Interviewer: The starting design is a nanobody against a HEAT repeat domain-containing protein from unclassified Spirochaetota, with both chains numbered sequentially.

Target: MERNMKKFFIAIMSVMLMSTLLYSADKSAKQYIADLDPAKDEAVIVAAADWCGKEKEKGAISSLTALCTDSREAVRLHAVMALGYIGKEDAVDALNKRLLTDESAEVRYAAVLATVRIGSKKSLEAWKEAKEKENDPFIKDFLVKMEEKARGK

Nanobody: EVQLLESGGGLVQPGGSLRLSCAASGRTDGIWRMGWFRQAPGKGREFVATINLLGDNTYYGDSVKGRFTISRDNSKNTAYLQMNSLRAEDTAVYYCAAARFGIDDVYDPSEYNYWGQGTQVTVSS

Backbone model:
Amino acid sequence: MERNMKKFFIAIMSVMLMSTLLYSADKSAKQYIADLDPAKDEAVIVAAADWCGKEKEKGAISSLTALCTDSREAVRLHAVMALGYIGKEDAVDALNKRLLTDESAEVRYAAVLATVRIGSKKSLEAWKEAKEKENDPFIKDFLVKMEEKARGK
Amino acid sequence: EVQLLESGGGLVQPGGSLRLSCAASGRTDGIWRMGWFRQAPGKGREFVATINLLGDNTYYGDSVKGRFTISRDNSKNTAYLQMNSLRAEDTAVYYCAAARFGIDDVYDPSEYNYWGQGTQVTVSS
């Protein structure tokens, strides 16, 4: 009796732990994508963007792209970073616009890095234009080096 | 032209480790990405791992995630594949591959421009 109860509890705890891990993983992905909502607090959005980037969550691309034009610099920055880590060409037009036009040098640099990580030919024209108009000497130097490397020089 | 030379393959027991190296030579300044694919007898070429030129963005095949680690040393134009917890199903010829700028799908072997000759990895007791 006592030994059978211990085996029974161990089996139940094992099943509950397995179910919790699986449920938590599925709910976590859906919840993080749902948190990519501009109506939410900045910290919530940033944490969700970072998770989606690390996990390379392709289901987040559309929401992250919309967040690239959020009024909050930290939201734009982390959305841009996440899109670069996900690494899909679908994001490239939005990233090219950020590297050319964002008022924040941090966001412009993050967008350049994101386009380098993706490596789409669609960014060559954007890099050429950004090289001409970019005033930050570190960003400009990086664009020069990346454009040269992309053209096989 | 770019030449890729793999090394570090061999025979190892299950649970063991190997480290593969891929040295790139020739006109390497246009390499944007380096990766590893493998082919077991009677099977298609399977994606293993890939790393970008900055070394800061990596992708892994599902069957190797958590066991294999790709890295690179740009000063040596060399990519590495650390393979831990090896299993019999890891037995294959491992090919180094490199891609120029403009790759759309890092998992697709047709996107890679340069290939090594392959190195055999055999996991057997």

How does it sit?

Designer: These structures and outcomes come from a prediction model, and real binding may differ. The nanobody lies against a largely helical surface. Its W32, in CDR1, hydrogen-bonds to the backbone of target V116 and rests against W127 and neighbouring residues. In CDR2, L53 and L54 cover target M146 and V116, while D56 forms a salt bridge with target R117. In CDR3, F101 spreads over target L124, W127 and A150, and G102 makes a backbone hydrogen bond with target G119. This design is our initial template.

Interviewer: What happens with N52M and L54F, both in CDR2?

Designer: The variant is a much poorer predicted binder. In the template, N52 grazes target R117 and L54 leans on target V116. With both enlarged, the model cannot place the nanobody reliably. Crowding is plausible, but neither mutation can be singled out.

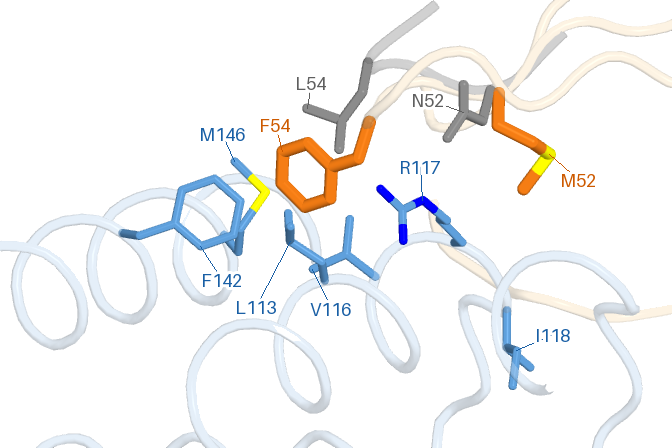
L54F and N52M overlaid on the template's pose near target V116, R117 and F142, with old side chains gray, new ones orange and target residues blue. Dashes in these pictures mark polar contacts in a single prediction; the text counts only contacts that most of the models share.

Interviewer: And F101I, in CDR3?

Designer: The predicted effect is neutral, so the template stays. Isoleucine keeps most of the ring's contacts, including target L124, W127 and A150, but misses K121. Elsewhere, binder D29 trades its backbone hydrogen bond to target K149 for contact with G152. This patch seems to accept a hydrophobic side chain that isn't aromatic.

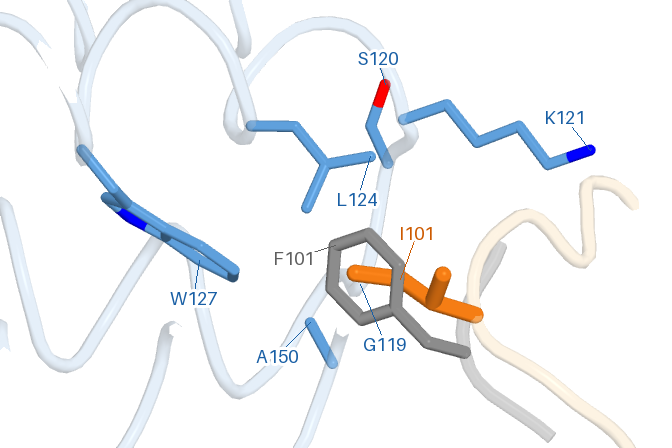
F101I with target K121, L124, W127 and A150.

Interviewer: What does D56Q do in CDR2?

Designer: It has a strongly negative predicted effect. Binder D56 pairs its negative charge with target R117. Glutamine is longer and neutral, so it cannot make that salt bridge, and no dependable pose emerges. The charge pair probably helps anchor the loop.

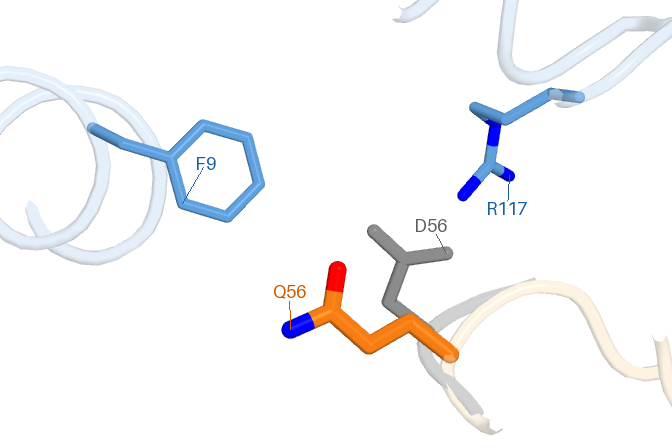
D56Q with target R117 and F9.

Interviewer: How about R33W in CDR1 together with N113D in CDR3?

Designer: That gives a better predicted binder, which becomes the template. R33 only brushes target R117, and tryptophan brushes R117 and I118. Binder position 113 has no lasting target contact either way. Binder N57 gains contact with target Y85, while the hydrogen bonds from binder D29 to target K149 and binder Y59 to target I86 disappear. Removing a positive charge near R117 might help, but the mutations come together, so neither earns the credit.

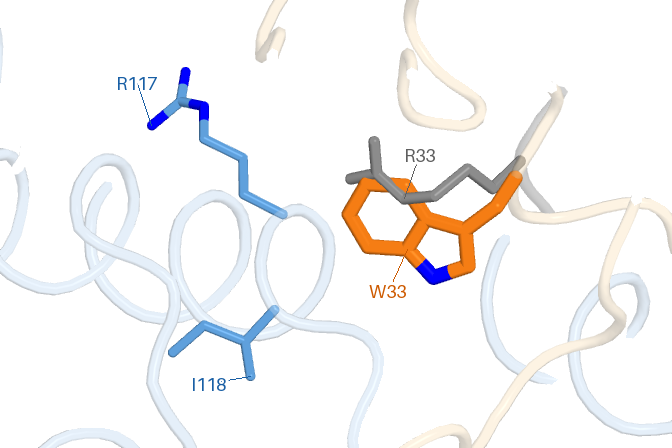
R33W with target R117 and I118.

Interviewer: What comes of N52D?

Designer: The predicted effect is strongly negative. Although aspartate is about the size of asparagine and might seem to suit nearby target R117, the nanobody no longer has a clear placement. N52's faint contact doesn't explain this. Its neutral amide may support the shape of CDR2.

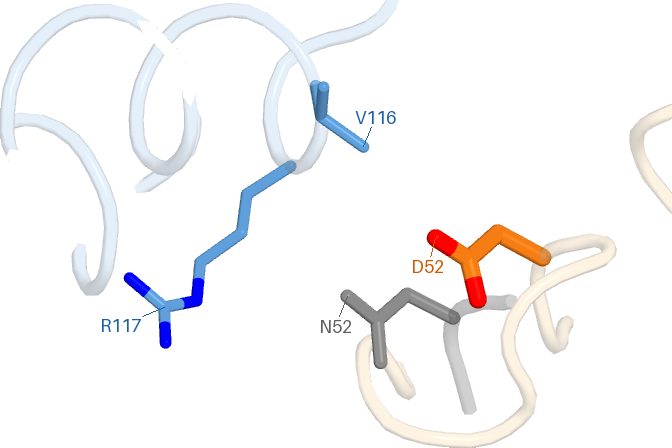
N52D with target V116 and R117.

Interviewer: And N57Y, further along CDR2?

Designer: This variant is a far poorer predicted binder. In the template, N57 hydrogen-bonds to target K56 and nestles against target Y85 and R117. With tyrosine, the pose becomes uncertain. I infer that the compact amide has a fit and hydrogen-bonding geometry that the ring cannot reproduce.

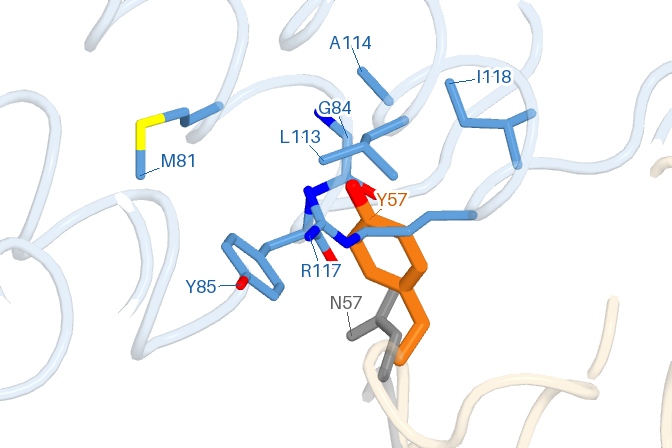
N57Y overlaid on the template's pose near target G84, Y85 and R117.

Interviewer: Suppose N52D is combined with I103V in CDR3?

Designer: The predicted effect is heavily negative. Binder N52 and I103 only skim target R117 and G119, respectively, yet the variant has no reliable pose. N52D alone does the same, so this says little about valine, except that it offers no rescue.

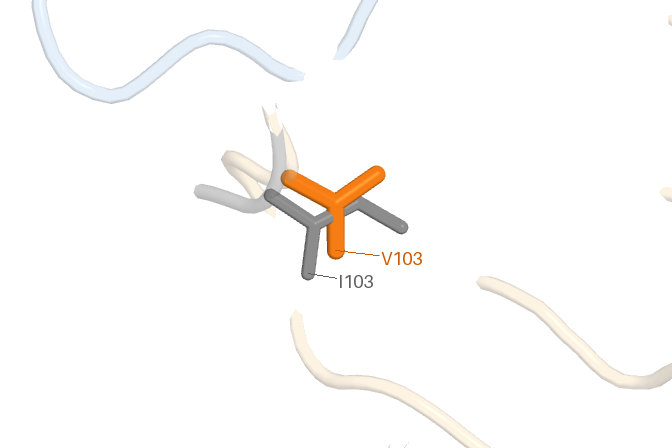
I103V overlaid on the template's pose, with no target residue close enough to draw.

Interviewer: What about G30Y in CDR1 with D104N in CDR3?

Designer: Together they make a much poorer predicted binder. Binder G30 lightly touches target K149, and binder D104 sits near the like-charged target E89. Asparagine should ease that repulsion, but the model finds no convincing arrangement. Tyrosine might crowd the site or restrict a loop that needs glycine, though either mutation could be responsible.

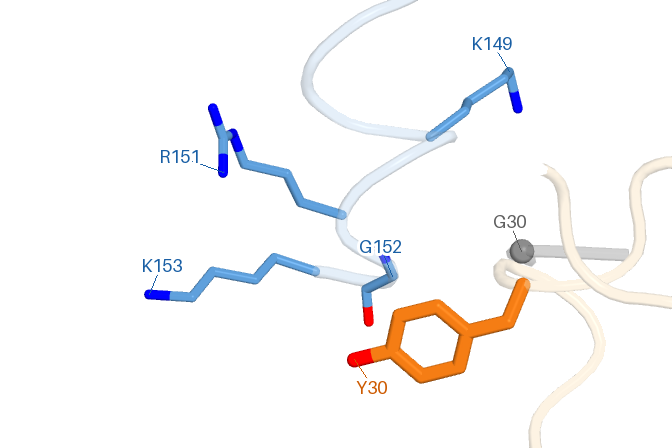
G30Y overlaid on the template's pose near target K149, G152 and K153.

Interviewer: How does N52Y with F101Y fare?

Designer: The predicted effect is sharply negative, and the placement is unresolved. One mutation puts a ring where N52 grazes target R117. The other adds a hydroxyl where F101 covers target L124, W127 and A150. Burying a hydroxyl can be costly, but this pair cannot show whether that matters here.

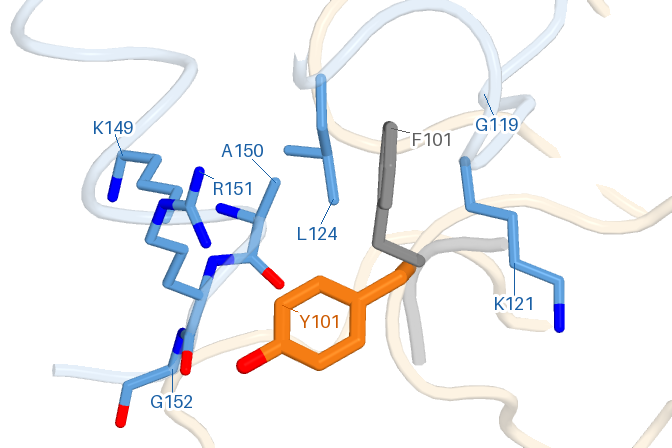
F101Y overlaid on the template's pose near target K121, L124 and A150.

Interviewer: What does I103H bring?

Designer: A poorer predicted binder. Isoleucine's marginal contact with target G119 goes, and histidine finds no steady partner, although binder Y59 regains its hydrogen bond to the backbone of target I86. These contacts explain little. Perhaps a hydrophobic side chain supports CDR3 better than a polar ring does.

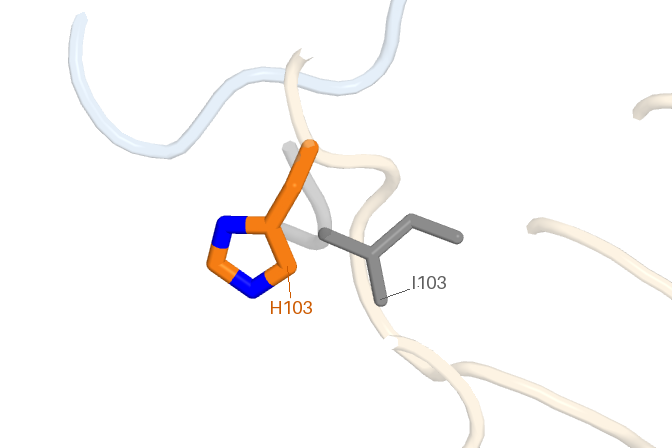
I103H, with no target residue close enough to draw.

Interviewer: And N57T with F101L?

Designer: Their predicted effect is negative. Threonine gives up N57's hydrogen bond to target K56 and its contact with Y85, keeping only a light touch on R117. Leucine holds most of F101's patch but misses target A150. Since isoleucine is tolerated at 101 on the starting design, I suspect N57T more, though neither is isolated.

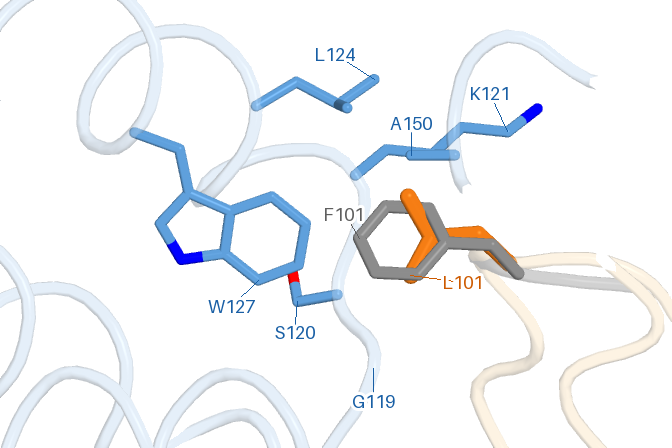
F101L with target L124, W127 and A150.

Interviewer: What happens with T58P in CDR2?

Designer: The variant is a better predicted binder and takes over as the template. T58's backbone hydrogen bond to target K56 gives way to a glancing contact, and binder L53 stops resting on target K149. Those losses don't account for the gain. Proline restricts the backbone, so it may hold this stretch in a useful shape.

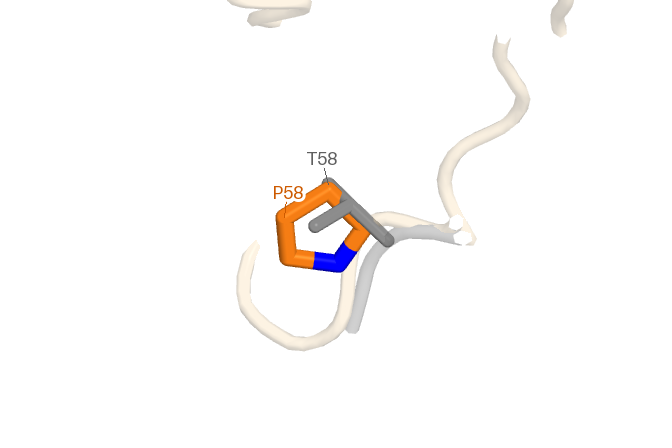
T58P, with no target residue close enough to draw.

Interviewer: And its neighbour, Y59W?

Designer: The predicted effect is positive, and the mutation joins the template. Tyrosine lies against target K56, and tryptophan keeps that contact while reaching I86 and G87. Its broader ring system probably buries more of this helix end and the adjoining loop.

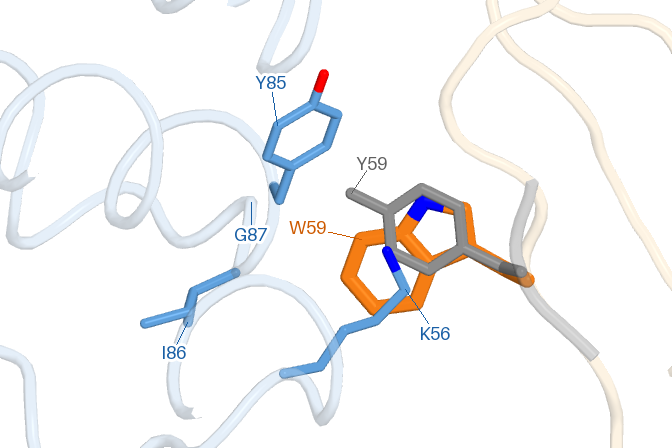
Y59W with target K56, Y85, I86 and G87.

Interviewer: What about L54V?

Designer: It makes a far poorer predicted binder. In the template, L54 fits against target V116 and F142. The shorter valine only skims L113 and V116, and binder D56 also loses its packing against target R117. Leucine's reach seems necessary to fill this hydrophobic patch and seat the loop.

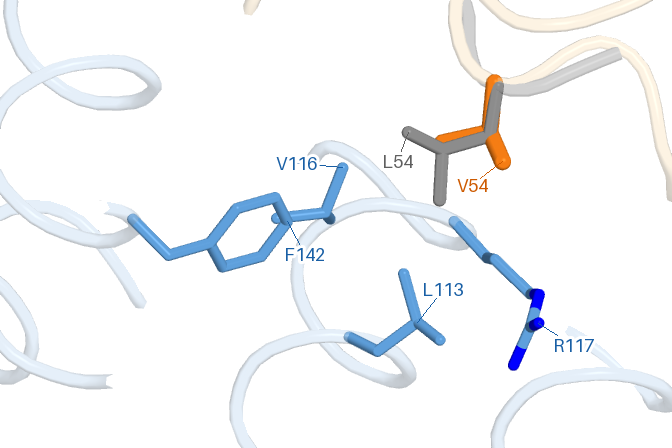
L54V with target L113, V116, R117 and F142.

Interviewer: And N52Y by itself?

Designer: The predicted effect is strongly negative. Replacing asparagine, which hardly meets target R117, leaves no trustworthy pose. N52Y could therefore explain the result of its pairing with F101Y. Every replacement tried here adds bulk or charge and accompanies a lost pose, suggesting that the loop needs a small, neutral residue.

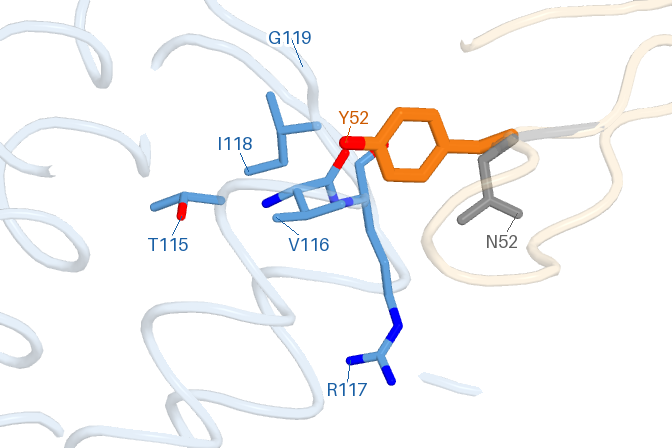
N52Y overlaid on the template's pose near target V116, R117 and I118.

Interviewer: Which design comes out best overall?

Designer: The template carrying R33W, N113D, T58P and Y59W. It is a far better predicted binder than the start, and its interface is modelled with confidence.

Its sequence: EVQLLESGGGLVQPGGSLRLSCAASGRTDGIWWMGWFRQAPGKGREFVATINLLGDNPWYGDSVKGRFTISRDNSKNTAYLQMNSLRAEDTAVYYCAAARFGIDDVYDPSEYDYWGQGTQVTVSS

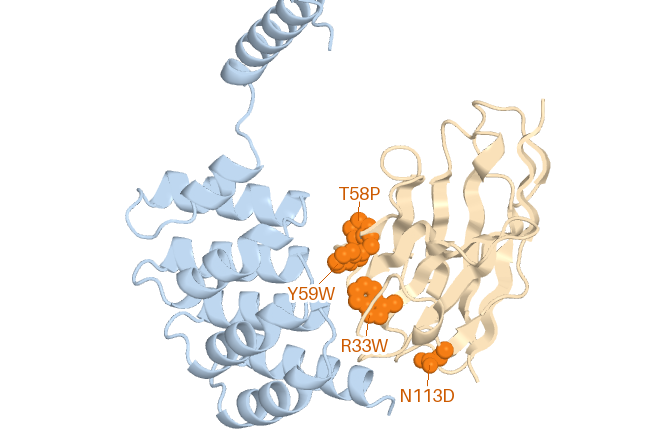
The whole final complex, with the target pale blue, the binder pale orange and side chains that differ from the start as orange spheres.

Interviewer: So what does this target want from a binder?

Designer: The predictions favor hydrophobic cover with well-placed polar contacts. Binder W32 and F101 cover the surface around target W127 and A150, with isoleucine tolerated at 101. Binder W32 and G102 also hydrogen-bond to the target's backbone, though neither is varied. Target V116 and F142 suit leucine at binder position 54, target R117 suits aspartate at 56, and target K56 and Y85 suit asparagine at 57. Proline at binder position 58 is favored, as is tryptophan at 59, over target K56, I86 and G87. R33W and N113D are supported only as a pair.

The predictions argue against adding bulk or charge at binder position 52, shortening L54, neutralizing D56, or putting tyrosine at 57 or histidine at 103. Even a residue that scarcely meets the target, like binder N52, can be worth keeping.